Substitutions in a minibinder against a Cof-like hydrolase

The target is a Cof-like hydrolase from Actinomycetaceae. Its site combines a largely hydrophobic patch, formed by a helix and neighbouring strands, with loops that offer polar side chains and backbone groups.

Target sequence: MPRVRHRLGVLSSGGNITFAQREFTRPTNVLFDVDGTLTDASSRVLPENIRALQQLHAAGIPITLATGRIIAGAADILAEAGVPGWVVAEGGSIVWDGHTVVRRHPLGAATYARAVRFAEEHRLGMVVNGEEGVVVQSFGAPLFEDVICNASAGREPLRGDVAALAADTITKLSFSGTETQLDRLQELWQAAFPGAVRGHAHFVDVVAPGVTKWEGIELALRARGLEAEHTLGVGDSANDIPWMREIALSYAMPQASAETQAAARWILPAGPAPVADLVAAVLR

Starting minibinder, 65 residues: EEELNEEEKSWLKGLLMLVVQNFGQENVPELQRVFDVEGDPDDIDAVLDLVVERIAQMVREAAAQ

The binder's first helix supplies most of the starting interface, while its second and third helices reach adjoining parts of the site. Every structure and every effect on binding described here comes from computation, with nothing measured. Each round makes substitutions in the best binder so far, called the reference.

1. Is complex formation predicted to be favoured or disfavoured by p.Gly14Gln + p.Phe23Tyr? Strongly disfavoured. In the binder's first helix, Gly14 grazes target His200 and Phe203, while Phe23 nestles among target Ile70, Val134, Glu156 and Pro157. The variant cannot be placed reliably, so its contacts are unknown. Glutamine may crowd a close approach, or the tyrosine hydroxyl may fit poorly. The starting design remains the reference.

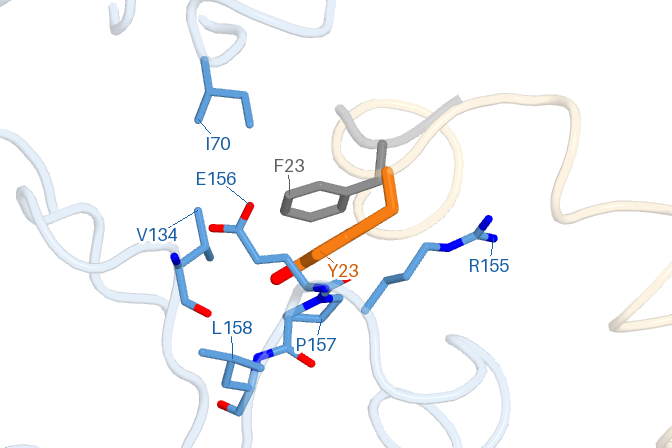
Binder p.Phe23Tyr is overlaid on the reference pose near target Ile70, Val134, Glu156 and Pro157, with the old side chain gray, the new one orange and target residues blue. Throughout, dashed lines are the polar contacts of just the one model drawn; the description keeps to bonds found in a majority of the models.

2. Which direction does predicted binding move with p.Phe23Pro + p.Glu30His? Sharply downward, and the reference stands. No dependable model of the complex emerges. Proline removes the ring that lies against target Ile70 and Val134 and may distort the end of the binder's first helix. That seems a likelier cause than replacing binder Glu30, which rests on target Ala153, although this round cannot separate them.

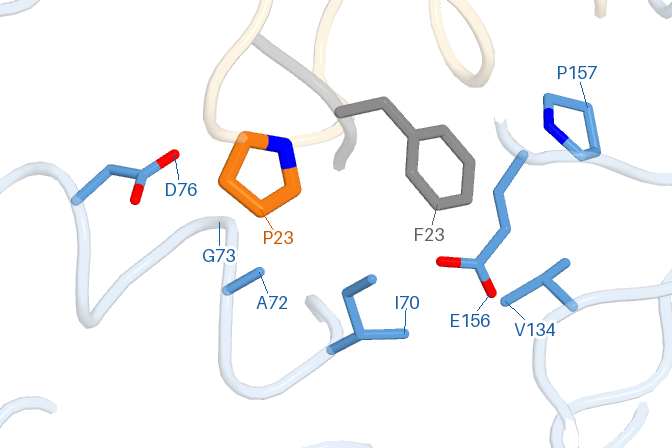
Binder p.Phe23Pro is overlaid on the reference pose near target Ile70, Val134, Glu156 and Pro157.

3. In the computational model, does p.Glu30His + p.Phe35Tyr tighten or loosen the complex? It tightens it, and this variant becomes the reference. Both positions lie in the binder's second helix. His30 keeps the glutamate's contact with target Ala153, adds packing against Ala151 and hydrogen-bonds to the backbone of Asn150. Binder Tyr35 just brushes target Asn150, where phenylalanine had no lasting contact. Histidine's compact polar ring plausibly suits these small side chains and accessible backbone, but the gain belongs to the pair. Its presence here also casts more suspicion on proline in round 2.

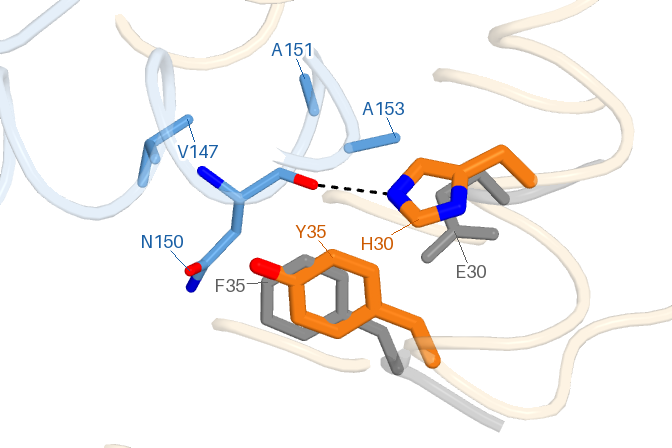
Binder p.Glu30His + p.Phe35Tyr is shown with target Val147, Asn150, Ala151 and Ala153.

4. Is the p.Gln21Met + p.Gln25Arg variant predicted to be a stronger binder than the reference? No, about equivalent, so it is not kept. Methionine at binder position 21 loses the hydrogen bond to target Asp35 but retains the packing and backbone hydrogen bond with Arg69. Binder position 25 only skims target Arg44 and Val45 with either side chain. Elsewhere, binder Leu15 gains contact with target Val147 and binder Asn22 gains a backbone hydrogen bond to target Gly73, while binder Asp43 loses its bond to target Ser42. These changes may roughly cancel.

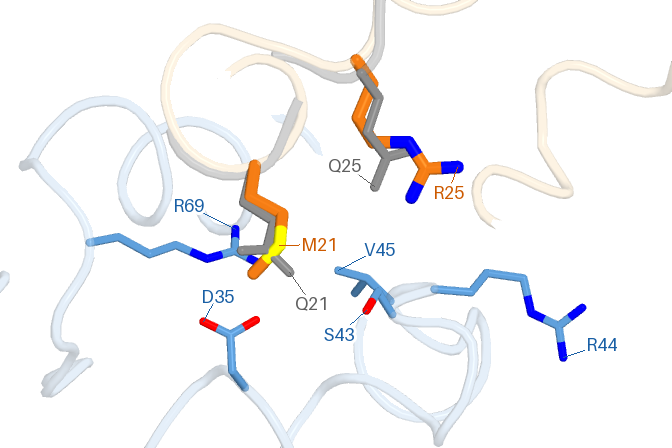
Binder p.Gln21Met + p.Gln25Arg is shown with target Asp35, Arg44, Val45 and Arg69.

5. Is the p.Glu7Ser + p.Phe23Trp variant expected to bind worse than the reference? Yes, far worse, and it is set aside. Binder Glu7, early in the first helix, hydrogen-bonds to target Thr178 and Thr180. Serine may be too short to reach them, and tryptophan may be too large for the space binder Phe23 fills beside target Ile70 and Pro157. Without a trustworthy structure for the variant, both explanations remain inferences.

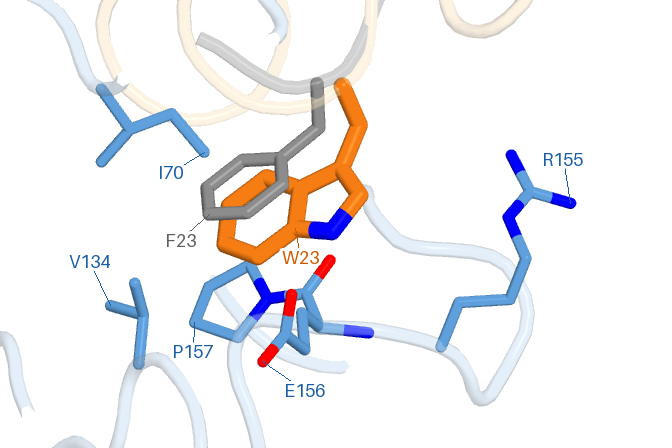
Binder p.Phe23Trp is overlaid on the reference pose near target Ile70, Val134, Glu156 and Pro157.

6. Is modelled complex formation favoured or disfavoured by p.Leu18Ala + p.Asp43Asn? Heavily disfavoured, leaving the reference unchanged. Binder Leu18 leans from the first helix onto target Phe203, and Asp43, in a binder loop, hydrogen-bonds to target Ser42. The variant's placement is uncertain. Since the Ser42 bond disappears in round 4 with no net penalty, lost hydrophobic bulk at position 18 is the more plausible cause.

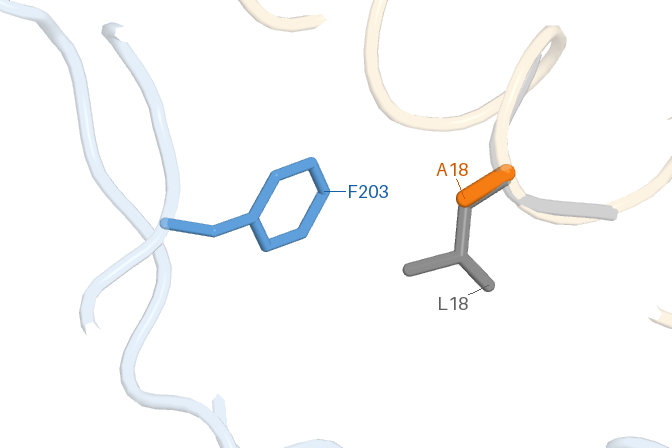
Binder p.Leu18Ala is overlaid on the reference pose beside target Phe203.

7. Which way does computed binding move with p.Glu7Asn + p.His30Trp? Steeply downward, so neither substitution is retained. The model settles on no convincing arrangement. Asparagine shortens and neutralises the binder side chain that bonds to target Thr178 and Thr180. Tryptophan puts a much larger ring where binder His30 meets the backbone of target Asn150. Either could upset a closely fitted polar contact.

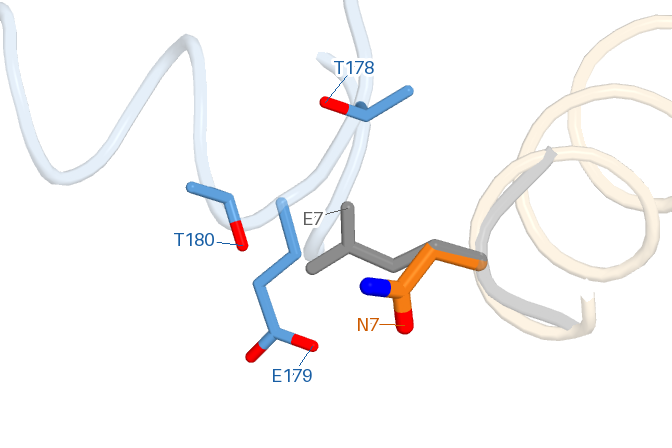
Binder p.Glu7Asn is overlaid on the reference pose near target Thr178, Glu179 and Thr180.

8. Does p.Leu18Phe tighten or loosen the modelled complex? It tightens it, giving a new reference, and here a single substitution earns the credit. Leucine contacts target Phe203, whereas phenylalanine also reaches target Val127 and Ile148. The larger aromatic side chain appears to fill this hydrophobic patch more completely. Nearby, binder Leu15 trades target Ile148 for Val147, and binder Asn27 and His30 both gain contact with target Ser152.

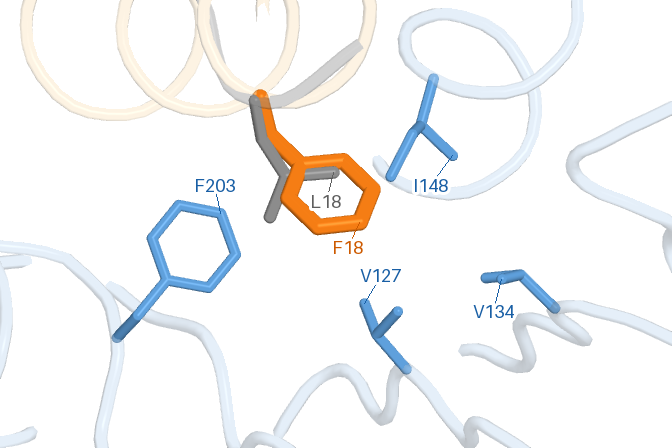
Binder p.Leu18Phe is shown with target Val127, Val134, Ile148 and Phe203.

9. Is the p.Leu15Phe + p.Leu31Gly variant a stronger predicted binder than the reference? No, much weaker, and it is dropped. Binder Leu15 sits against target Phe144, Val147 and Phe203, and binder Leu31 covers target Ala151. The new contacts cannot be assigned with confidence. Another ring beside binder Phe18 may overfill the patch, while glycine removes a packing side chain and may destabilise the second helix.

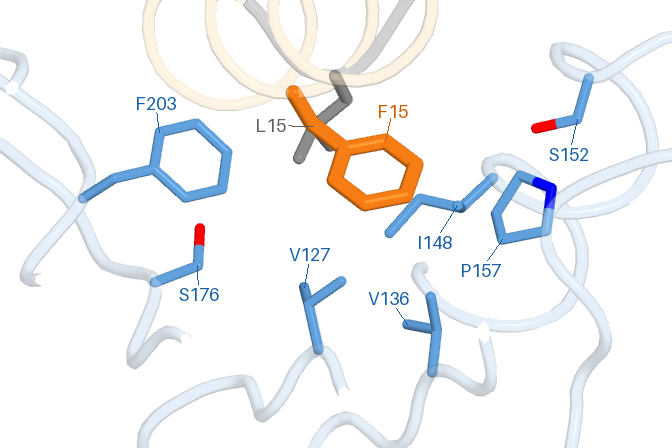
Binder p.Leu15Phe is shown with target Val127, Val136, Ile148 and Phe203.

10. Is the p.Leu12Val + p.Leu31Met variant predicted to bind worse than the reference? No, it is better, and it becomes the reference. Binder Val12 keeps the leucine's contact with target Val147 but gives up Leu143, while binder Met31 rests on target Ala151 as leucine did. Binder Gln21 gains packing and a hydrogen bond with target Ser43, which binder Met17 no longer touches. Binder Val19 loses target Pro157, and binder Ser10 loses a backbone hydrogen bond to target His202. These mixed changes do not clearly explain the improvement.

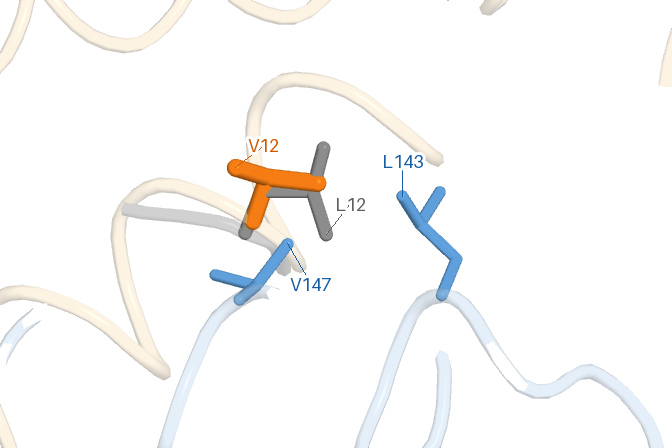
Binder p.Leu12Val is shown with target Leu143 and Val147.

11. Does the prediction favour or disfavour complex formation with p.Glu8Leu + p.His30Met? It disfavours it, so the reference holds. Binder position 8 hardly reaches target Thr178 before or after. Binder His30, however, hydrogen-bonds to the backbone of target Asn150 and Ser152 and lies along Ala151 to Ala153, and methionine exchanges all this for contact with target Arg155. Binder Asn27 also loses its bond to the backbone of target Ala153, although binder Val12 picks up target Leu143. The lost hydrogen bonds probably account for the decline.

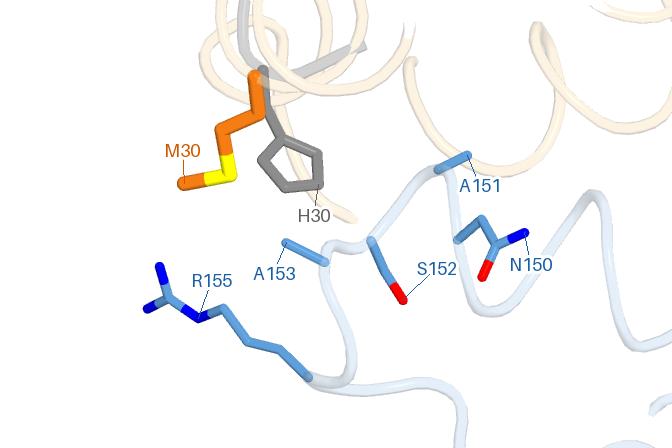
Binder p.His30Met is shown with target Asn150, Ala151, Ser152, Ala153 and Arg155.

12. In which direction does predicted binding go with p.Met17Arg + p.Phe18Asn? Far downward, and neither substitution is carried on. No credible bound structure results. Asparagine puts a small polar group where binder Phe18 meets target Val127, Ile148 and Phe203, a likely mismatch given rounds 6 and 8. Introducing a charge at binder position 17, which touches target Ser42, may also contribute.

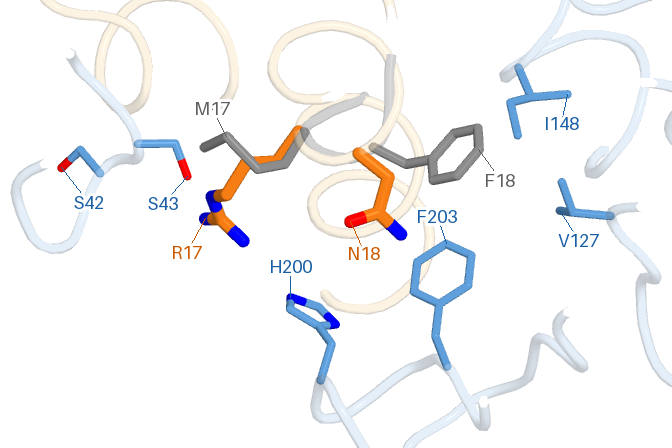
Binder p.Met17Arg + p.Phe18Asn is overlaid on the reference pose near target Ser42, Val127, Ile148 and Phe203.

13. In the model, does p.Glu7His + p.Gly24Val tighten or loosen the complex? It loosens it greatly, and the reference stays. The variant's binding geometry is unresolved. Histidine may fail to reproduce the hydrogen bond between binder Glu7 and target Thr180. Binder Gly24 makes only glancing contact with target Asp76, but it links the first two helices, where a branched valine could strain the turn.

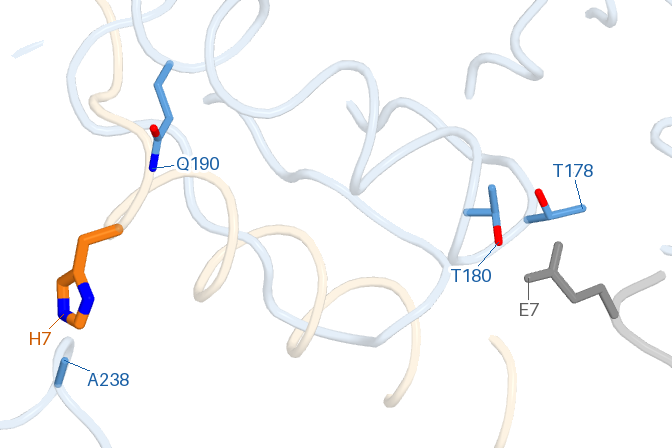
Binder p.Glu7His is overlaid on the reference pose near target Thr178 and Thr180.

14. Is the p.Glu7Asp variant computed to bind more strongly than the reference? No, about equally, so glutamate stays. Binder Glu7 touches and hydrogen-bonds to target Thr180. Aspartate bonds to both Thr178 and Thr180 and shifts its packing to Thr178, but brings its negative charge near target Glu179. Repulsion may offset the added bonding, and either acid appears to suit these threonines.

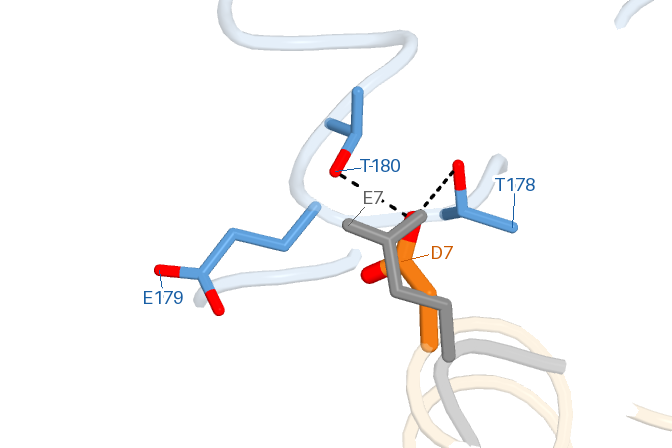
Binder p.Glu7Asp is shown with target Thr178, Glu179 and Thr180.

15. Is the p.Asn5Asp + p.Ser10Lys variant worse than the reference in predicted binding? No, it is roughly equivalent, and the reference is retained. Binder position 5 lies in a loop, with no persistent target contact in either form. Lysine at binder position 10 reduces the serine's hydrogen bond with target His202 to a faint touch, and binder Phe18 loses contact with target Ile148. Both losses appear tolerable in this setting.

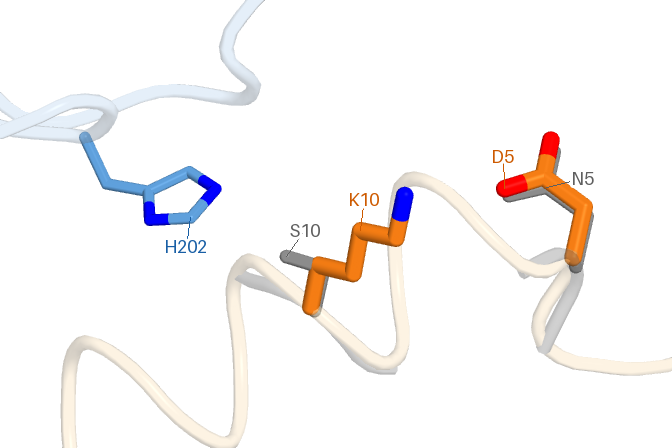
Binder p.Asn5Asp + p.Ser10Lys is shown with target His202.

The best design overall is the reference from round 10, carrying p.Leu12Val + p.Leu18Phe + p.Glu30His + p.Leu31Met + p.Phe35Tyr. It is predicted to bind far better than the start, and its interface is modelled with confidence.

Final sequence: EEELNEEEKSWVKGLLMFVVQNFGQENVPHMQRVYDVEGDPDDIDAVLDLVVERIAQMVREAAAQ

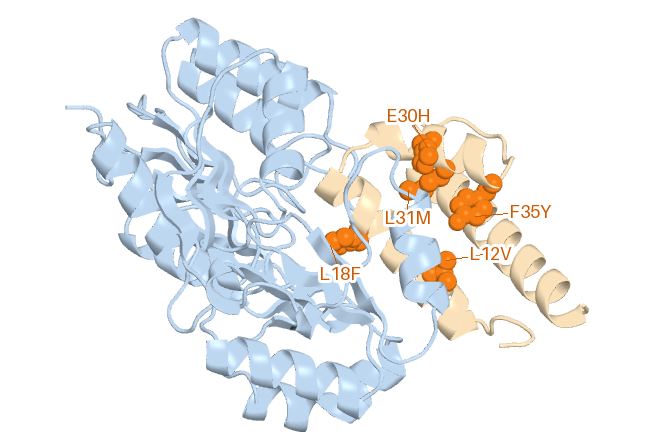
The whole final complex is shown with the target pale blue, the binder pale orange and the side chains that differ from the start as orange spheres.

What, then, does this target want from a binder? The predictions favour a hydrophobic face on the first helix, with binder Phe18 against target Val127, Ile148 and Phe203 as the best-supported preference. Binder Leu15 lies against target Phe144 and Val147, and binder Phe23 against target Ile70, Val134 and Pro157. Binder Trp11, bonded to target Ser176, and binder Asn22, bonded to the target backbone at Ile70 and Gly73, also look important, though neither is varied.

Around that face, the predictions favour an acid at binder position 7 for target Thr180, and histidine at binder position 30 for the target backbone at Asn150 and Ser152. Binder His30 arrives together with Tyr35, and the nonpolar Val12 and Met31 are likewise supported only as a pair. Binder positions 5, 10, 21 and 25 tolerate the substitutions tried.

The predictions argue against a small or polar residue at binder position 18, any tested replacement of Phe23, loss of the acid at 7, and methionine or tryptophan at 30. Phenylalanine at 15, valine at 24 and glycine at 31 are also suspect. Each of these warnings comes from paired substitutions, so the blame on any single one remains an inference.